The target is the bacterial UPF0434 protein EPN29_01445, or possibly one domain of it: MKVGPVLLVEDYDAEVISEELLEVLACPKCHTKVEFKEPDRLRCPQCKVVYPIVDGIPVMLIEAAKPE

The starting binder is an antibody Fv with a heavy and a light chain: VH: EVQLVESGGGLVQPGGSLRLSCAASGYTFTDYLMHWVRQAPGKGLEWVGYNNALNGYTNYNEKFKGRFTISSDKSKNTAYLQMNSLRAEDTAVYYCSRNSGPYGFDYWGQGTLVTVSS VL: DIQMTQSPSSLSASVGDRVTITCRASQAISSSLAWYQQKPGKAPKLLIYSASSLQTGVPSRFSGSGSGTDFTLTISSLQPEDFATYYCQEDYSTEYTFGQGTKVEIK

Here is the predicted structure of the unmutated complex.
Amino acid sequence: MKVGPVLLVEDYDAEVISEELLEVLACPKCHTKVEFKEPDRLRCPQCKVVYPIVDGIPVMLIEAAKPE
Amino acid sequence: EVQLVESGGGLVQPGGSLRLSCAASGYTFTDYLMHWVRQAPGKGLEWVGYNNALNGYTNYNEKFKGRFTISSDKSKNTAYLQMNSLRAEDTAVYYCSRNSGPYGFDYWGQGTLVTVSS
Amino acid sequence: DIQMTQSPSSLSASVGDRVTITCRASQAISSSLAWYQQKPGKAPKLLIYSASSLQTGVPSRFSGSGSGTDFTLTISSLQPEDFATYYCQEDYSTEYTFGQGTKVEIK
Repeated sequence: MKVGPVLLVEDYDAEVISEELLEVLACPKCHTKVEFKEPDRLRCPQCKVVYPIVDGIPVMLIEAAKPE
Repeated sequence: EVQLVESGGGLVQPGGSLRLSCAASGYTFTDYLMHWVRQAPGKGLEWVGYNNALNGYTNYNEKFKGRFTISSDKSKNTAYLQMNSLRAEDTAVYYCSRNSGPYGFDYWGQGTLVTVSS
Repeated sequence: DIQMTQSPSSLSASVGDRVTITCRASQAISSSLAWYQQKPGKAPKLLIYSASSLQTGVPSRFSGSGSGTDFTLTISSLQPEDFATYYCQEDYSTEYTFGQGTKVEIK
């Protein structure tokens, strides 16, 4: 099953990650729930890496992980 | 200081079962994945699987699915490897080792020997 | 499945030699590769993670390089204590596959 980018309505919010989305996002490597890290990243506390949010879209791909 | 100590190895008959334990200390147990890696006598390292103690998620080398179960008890800082339907080919030293993301397996136990023989 | 193939399987070298061990992945794994040293009767010891990052406490004569499918561990000046078997290991996806090992013997 693919987890694709989430399209957000720009008219409503410059903040692009809703609490509802955060509840279902998981680290693609270890499945730990990710944490929002301001301004534009999602952090896996288990792997100690961050994933980018680009134009409001979480990039939840293993190859996109960066050391925190 | 970080320490990992395996226990539970020994002699077991083919078809038998054995549970290995990996007692961890010196760090926050749920911050790291716990892996099991085995090494048959004179052979290389073989990854068995891991447990994520934070949420219970596990992943296995496909070779061992159905026979081996990895788990943990975070209240005891201990990971487990339950091995069922053991075969002679499962004879090996079994290591536990911790891992966080891309940072490698930085601490290992000294291993526990499992011998499967009549 | 990602498969990791090391070469050579074994080598002999003299103290002071530059030693190079290679590891090839069956598919691209970015820089998601670690190197381990194992001496007889001991657990493996992490040398290099993320292809080129030196683990704390590892002598600077060890270095790693590569990305994609081809990776190299280099020992710039072999020491007597470097007699060991060396393993590469990928951690790219949800697998953690080891290479078959390279035994380094000192003449």

The site centers on two stretches of the target, Lys29 to Thr32 and Gln46 to Val49. The heavy chain reaches both, while light CDR3 meets target Lys29. Residues are numbered sequentially along each chain, without an antibody numbering scheme. Every structure and binding effect here is inferred by computation, and none has been observed.

## Step 1: Light Thr94

Light Thr94, in CDR3, only grazes target Pro28 and Lys29. Does binding get worse or better with Thr94 to Ile?

Most likely neither, the prediction says. Ile grazes the same residues, so its extra hydrophobic surface seems to find little to cover. The starting design remains the current lead.

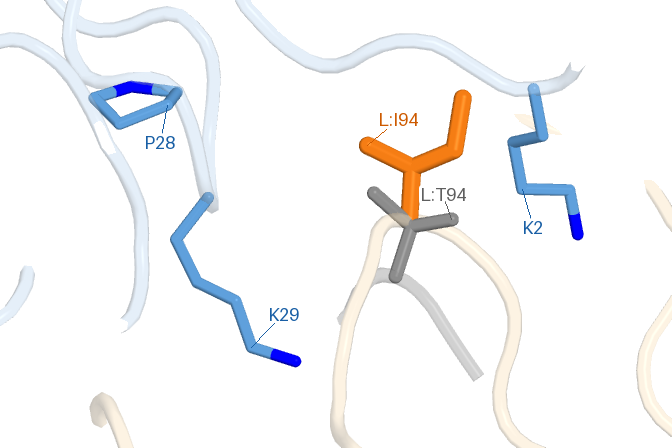
Light Thr94 to Ile beside target Lys2, Pro28 and Lys29, with the old side chain gray, the new one orange and the target blue. The close-ups each come from a single predicted structure, whose polar contacts are dashed; the text counts only contacts that most of the models share.

## Step 2: Light Asp91

Light Asp91, in CDR3, hydrogen-bonds to target Lys29 through its backbone. How does Asp91 to Asn rate as a modification?

Beneficial to predicted binding, and it becomes the current lead. The backbone bond survives. Heavy Tyr32 and Pro102 now pack against target Lys48, and heavy Tyr57 against target Cys30, while heavy Ser100 and Tyr103 lose hydrogen bonds. Removing a negative charge near a lysine is no obvious gain, so the benefit may come from this resettling.

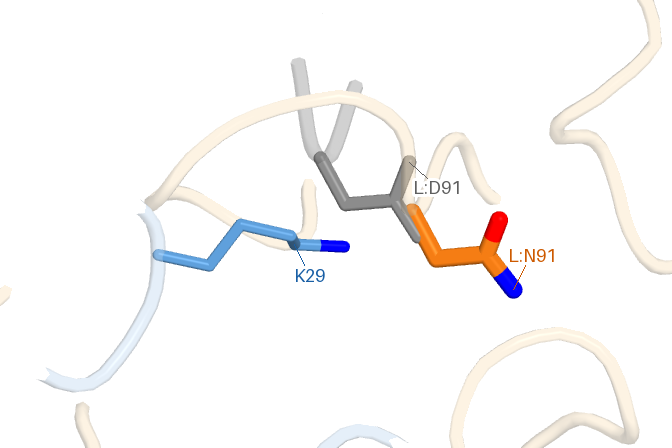
Light Asp91 to Asn, with target Lys29.

## Step 3: Heavy Gly101 and light Tyr92

Heavy Gly101, in CDR3, brushes target Cys47, and light Tyr92, in CDR3, rests against target Ile62 and Glu63. With Gly101 to Arg and Tyr92 to Val, does the binder become less sticky?

Yes, far less in the prediction, and the pair is dropped. The model cannot place this variant reliably. Arg may be too large for a glycine's space, or Val too short to replace the ring, but the effects cannot be separated.

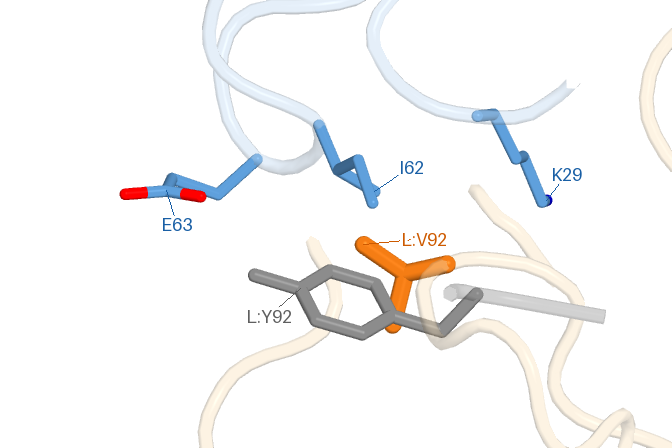
Light Tyr92 to Val, with target Lys29, Ile62 and Glu63.

## Step 4: Light Tyr92

Light Tyr92 still lies against target Ile62 and Glu63. Is binding worse or better with Tyr92 to Glu alone?

Worse, by the model's estimate, so Tyr stays. Glu makes a backbone hydrogen bond to target Lys29 but gives up the packing. A carboxylate is probably a poor neighbor for both hydrophobic Ile62 and negatively charged Glu63.

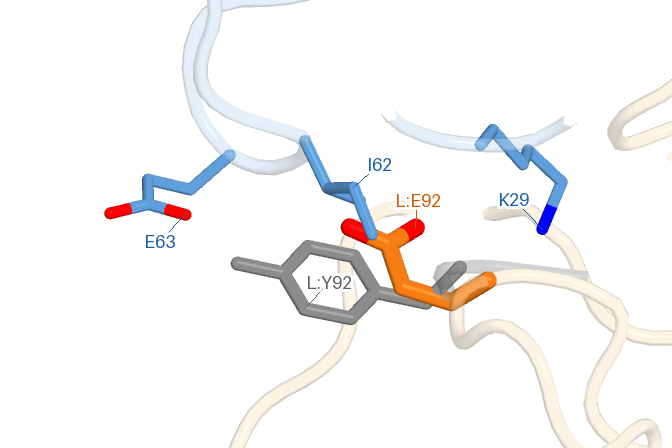
Light Tyr92 to Glu, with target Lys29, Ile62 and Glu63.

## Step 5: Heavy Asn52, Asn99 and Pro102

Heavy Asn52, in CDR2, hydrogen-bonds to target Thr32, Gln46 and the Cys30 backbone. In heavy CDR3, Asn99 has no steady target contact, and Pro102 sits against target Lys48, Val49 and Pro67. How do Asn52 to His, Asn99 to Thr and Pro102 to Tyr rate together?

Harmful, most likely, and the set is discarded. In the model, His bonds only to Thr32, Tyr packs only against Val49, and Thr99 skims Gln46. Heavy Thr30 and Asp31 also lose their backbone bonds to the target. The larger rings may fit poorly, though no single substitution can be blamed.

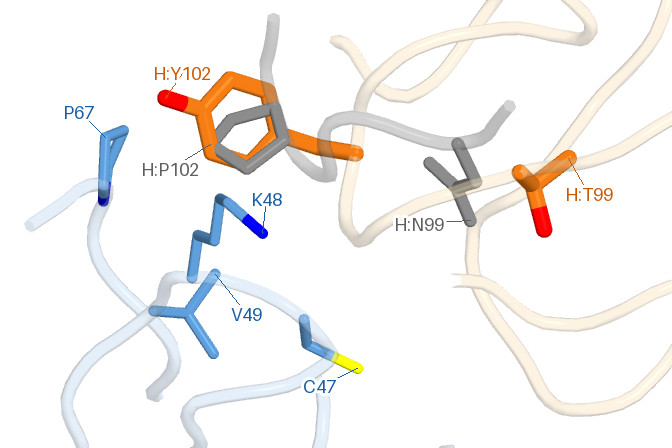
Heavy Pro102 to Tyr and Asn99 to Thr, with target Cys47, Lys48, Val49 and Pro67.

## Step 6: Heavy Leu54 and Tyr57

In heavy CDR2, Leu54 leans on target Gln46, and Tyr57 covers target Cys30 and His31. Do Leu54 to Pro and Tyr57 to Thr make the binder less sticky?

Yes, the predicted loss is large, and neither is kept. No dependable pose emerges. Proline restricts the backbone and could distort this loop, while Thr offers less surface than Tyr.

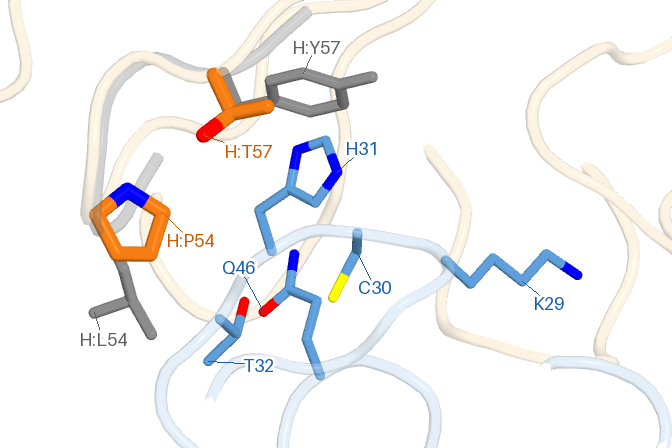
Heavy Tyr57 to Thr and Leu54 to Pro, with target Lys29, Cys30, His31, Thr32 and Gln46.

## Step 7: Heavy Asn52

Heavy Asn52 links the target's Cys30 backbone, Thr32 and Gln46. Does binding get worse or better with Asn52 to Asp?

Far worse in the prediction, with no trustworthy pose, so Asn stays. Asp has nearly the same shape, but its side chain cannot donate hydrogen bonds and carries a charge. This spot probably needs a neutral amide that can both donate and accept.

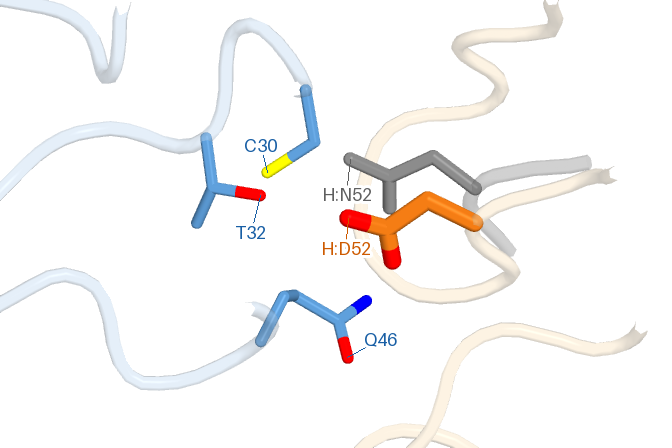
Heavy Asn52 to Asp, laid onto the earlier design's pose, with target Cys30, Thr32 and Gln46.

## Step 8: Heavy Thr58 and light Ser32

Neither heavy Thr58, in CDR2, nor light Ser32, in CDR1, holds a steady contact with the target. How do Thr58 to Ser and Ser32 to Phe rate?

Beneficial, according to the model, and both enter the current lead. Ser58 remains out of contact, while Phe32 packs against target Val49, Ala65, Lys66 and Pro67. Heavy Asn55 gains a bond to the target's Cys30 backbone, and heavy Tyr32 loses its bond to target Gln46. A ring covering a largely nonpolar patch is a plausible explanation, although neither substitution is tested alone.

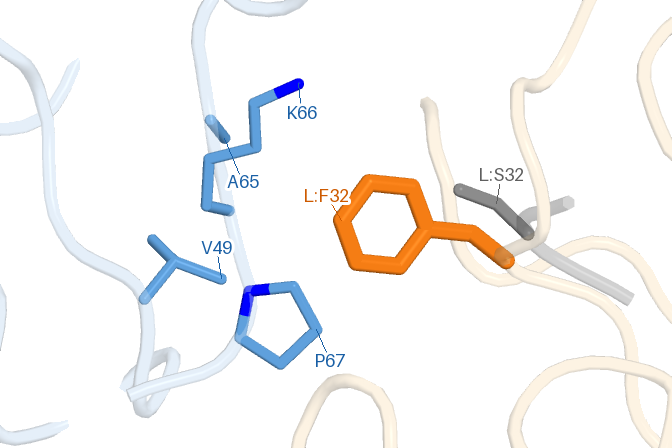
Light Ser32 to Phe, with target Val49, Ala65, Lys66 and Pro67.

## Step 9: Heavy Leu33 and Pro102

Heavy Leu33, in CDR1, packs against target Cys30 and Gln46, and heavy Pro102 against target Lys48, Val49 and Pro67. Is the binder less sticky with Leu33 to Ile and Pro102 to Leu?

Yes, it is predicted to be much less sticky, and both are rejected. Ile keeps the same partners, but Leu102 lets go of Lys48, and light Phe32 loses Val49 and Lys66. Leu102 may disturb the patch it shares with Phe32, and Ile33 may contribute despite its unchanged contacts.

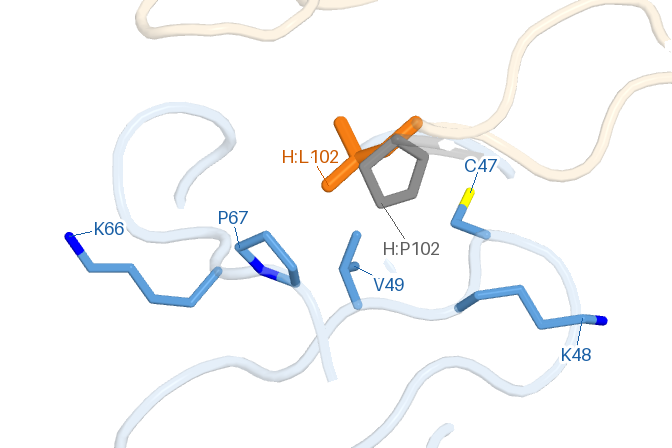
Heavy Pro102 to Leu, with target Cys47, Lys48, Val49, Lys66 and Pro67.

## Step 10: Heavy Tyr57 and Pro102

Heavy Tyr57 lies over target Cys30 and His31, and heavy Pro102 meets target Lys48, Val49 and Pro67. Does binding get worse or better with Tyr57 to Gln and Pro102 to Leu?

Worse, as computed, so the current lead stands. Gln only brushes His31, and Leu packs against target Lys29 and Val49, leaving Lys48 and Pro67. Light Phe32 again loses target Lys66. That repetition casts suspicion on Leu102 without isolating it.

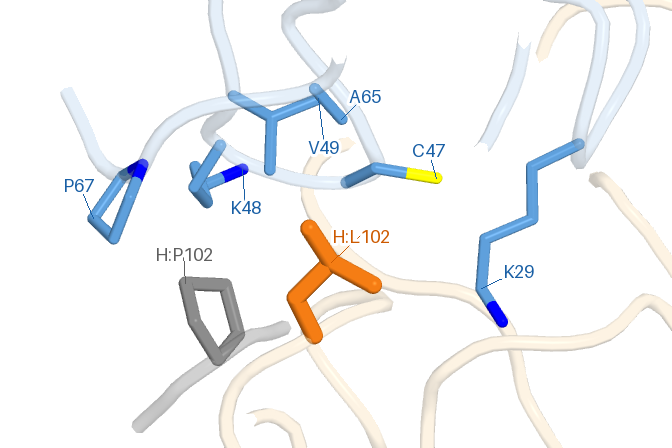
Heavy Pro102 to Leu, with target Lys29, Cys47, Lys48, Val49, Ala65 and Pro67.

## Step 11: Heavy Asn55 and Pro102

Heavy Asn55, in CDR2, hydrogen-bonds to the target backbone at Cys30 and His31, while heavy Pro102 occupies its patch around target Val49. How do Asn55 to Asp and Pro102 to Ile rate?

Harmful, the model suggests, and they are set aside. Asp bonds to His31 but loses the target backbone, probably because its side chain cannot donate to carbonyls. Ile gains a backbone bond with target Cys47 but leaves Val49, and light Phe32 slips off target Lys66. Either substitution could be responsible.

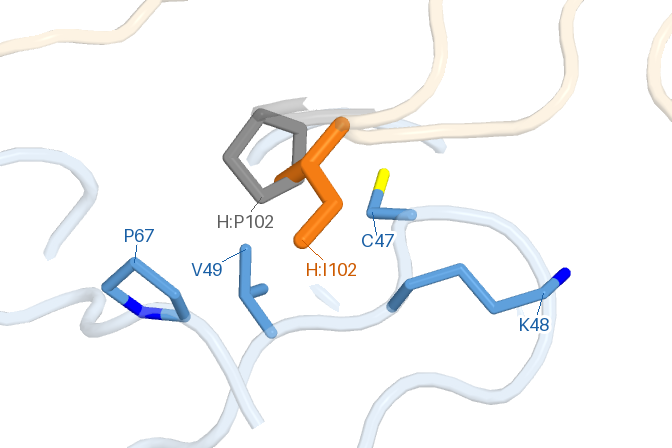
Heavy Pro102 to Ile, with target Cys47, Lys48, Val49 and Pro67.

## Step 12: Heavy Tyr57

Heavy Tyr57 packs against target Cys30 and His31. Does Tyr57 to Thr alone make the binder less sticky?

No, predicted stickiness is about equal, and the current lead keeps Tyr. Thr just brushes Cys30, while light Ser93 and Tyr96 gain contacts with target Lys29. The ring appears dispensable. That points toward Pro54, or the combination, in step 6, although that step used an earlier lead.

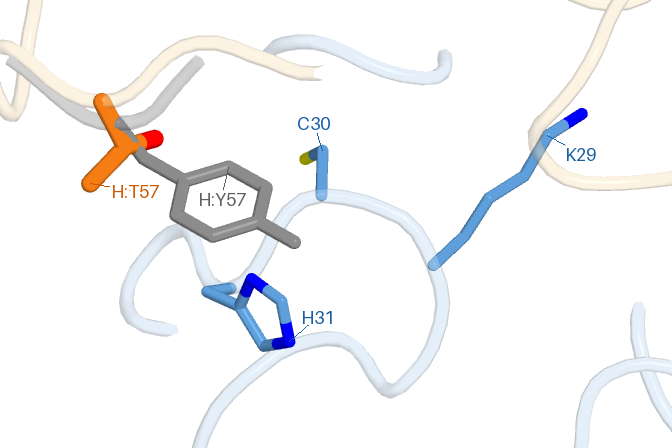
Heavy Tyr57 to Thr, with target Lys29, Cys30 and His31.

## Step 13: Heavy Tyr32

Heavy Tyr32, in CDR1, rests against target Lys48. Is binding worse or better with Tyr32 to Ile?

Worse in the model, so Tyr remains. Ile makes a backbone bond to target Gln46 but no longer packs against Lys48, and heavy Leu54 loses its packing on Gln46. A flat aromatic ring probably suits lysine's long chain and positive tip better than a branched side chain does.

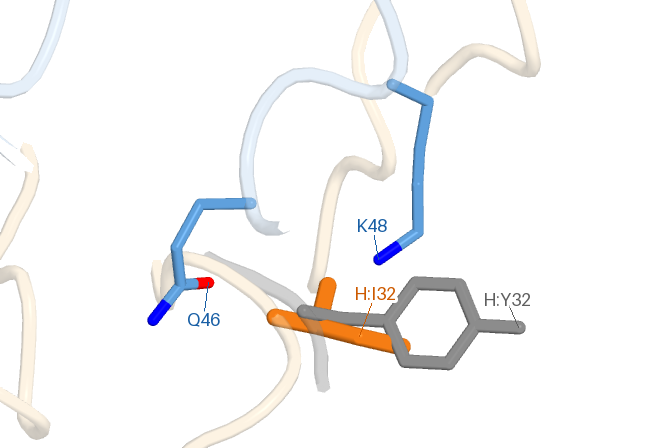
Heavy Tyr32 to Ile, with target Gln46 and Lys48.

## Step 14: Heavy Ser100, heavy Tyr103 and light Tyr92

In heavy CDR3, Ser100 now only grazes target Lys48, and Tyr103 skims target Lys48, Pro67 and Glu68. Light Tyr92 packs against target Ile62 and Glu63, with a backbone bond to target Lys29. How do Ser100 to Ala, Tyr103 to Ser and Tyr92 to Leu rate?

Beneficial, by prediction, and all three join the current lead. Ala still grazes Lys48, and Ser103 has no steady contact. Leu keeps Ile62 and the Lys29 bond, and light Tyr96 gains packing against Lys29. Leu may supply the hydrophobic contact that Glu lacked, but the credit belongs to the set.

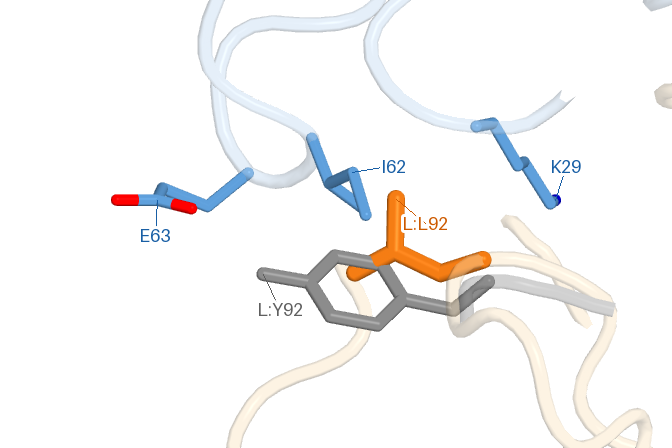
Light Tyr92 to Leu, with target Lys29, Ile62 and Glu63.

## Step 15: Heavy Asn99

Heavy Asn99 makes no lasting contact with the target. With Asn99 to Asp, does the binder become less sticky?

No, it is predicted to become stickier, and this is now the current lead. Asp also stays out of contact, and heavy Leu33 loses its packing against target Gln46, so the contacts do not explain the gain. Longer-range attraction to the site's lysines is one possibility.

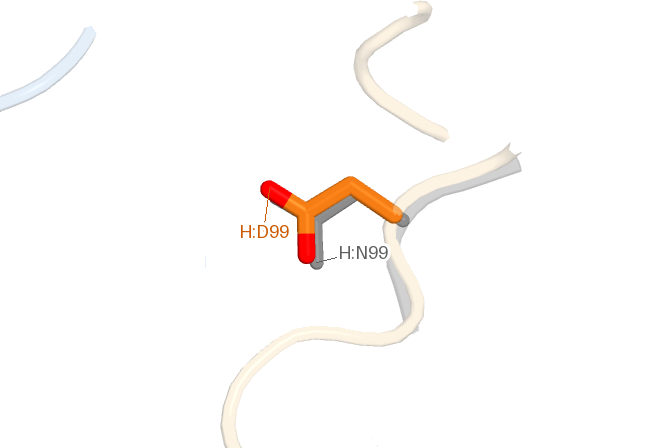
Heavy Asn99 to Asp, with no target residue close enough to be drawn.

## Step 16: Heavy Tyr32

Heavy Tyr32 still packs against target Lys48. Does binding get worse or better with Tyr32 to Val?

Worse, the calculation says, and Tyr is retained. Val makes only glancing contact with target Gln46 and Lys48. Like Ile, it seems unable to replace the ring's broad face.

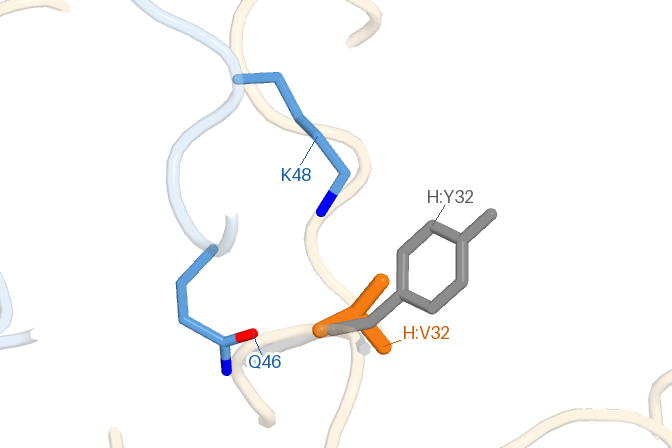
Heavy Tyr32 to Val, with target Gln46 and Lys48.

## Step 17: Heavy Tyr57

Heavy Tyr57 continues to cover target Cys30 and His31. How does Tyr57 to Ser rate?

Roughly neutral for predicted binding, so the current lead is unchanged. Ser merely brushes Cys30, and heavy Leu33 regains its packing against target Gln46. As with Thr, the ring's contacts appear to be worth little or easily offset.

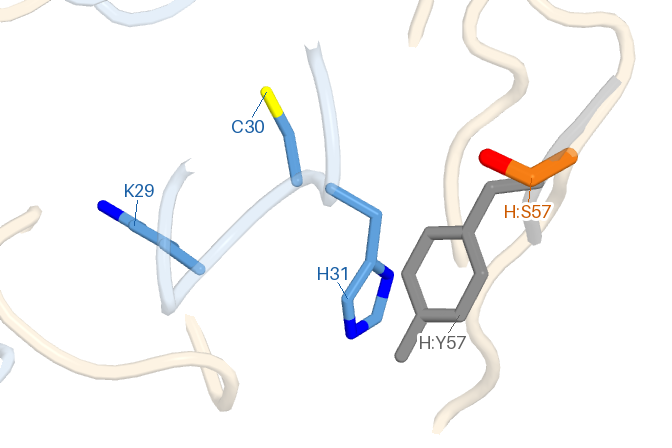
Heavy Tyr57 to Ser, with target Lys29, Cys30 and His31.

## What this target wants

The best design overall is the lead from step 15: VH: EVQLVESGGGLVQPGGSLRLSCAASGYTFTDYLMHWVRQAPGKGLEWVGYNNALNGYSNYNEKFKGRFTISSDKSKNTAYLQMNSLRAEDTAVYYCSRDAGPSGFDYWGQGTLVTVSS VL: DIQMTQSPSSLSASVGDRVTITCRASQAISSFLAWYQQKPGKAPKLLIYSASSLQTGVPSRFSGSGSGTDFTLTISSLQPEDFATYYCQENLSTEYTFGQGTKVEIK

It carries light Phe32, Asn91 and Leu92, and heavy Ser58, Asp99, Ala100 and Ser103. Its predicted binding is far better than the starting design's, and its interface is modelled with confidence.

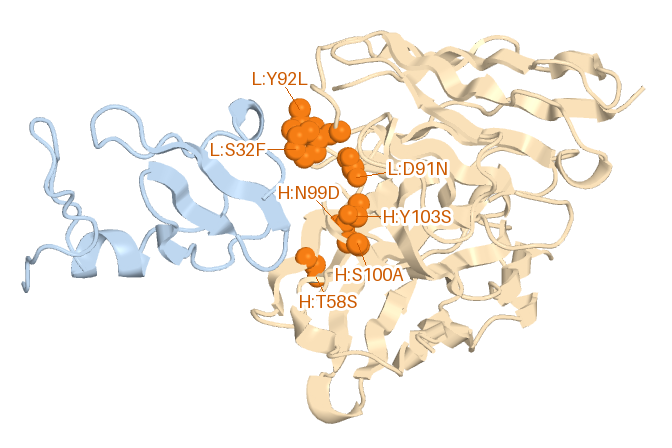
The whole final complex, with the target pale blue, the binder pale orange and the side chains that differ from the start as orange spheres.

The predictions favor neutral hydrogen-bonding side chains facing target Cys30 to Thr32. Heavy Asn52 is the clearest case, and heavy Asn55 may be another. Target Lys29 is held by the backbone of light residues 91 to 93 and by heavy Tyr50 and light Tyr96, with Asn preferred over Asp at light 91. The backbone of heavy Thr30 and Asp31 anchors target Gln46 and Lys48.

Around these bonds, the predictions favor an aromatic ring at heavy 32 against target Lys48. The best design also sets heavy Pro102 and light Phe32 against target Val49 and Pro67, and light Leu92 against target Ile62, though none of these is tested alone. Asp is favored at heavy 99, away from direct contact, while heavy 57 tolerates Thr or Ser and light 94 tolerates Ile.

The predictions argue against acids at heavy 52 and light 92, and against Ile or Val at heavy 32. Arg at heavy 101, Pro at heavy 54 and replacements for heavy Pro102 also deserve caution, since every combination containing them is predicted to bind worse.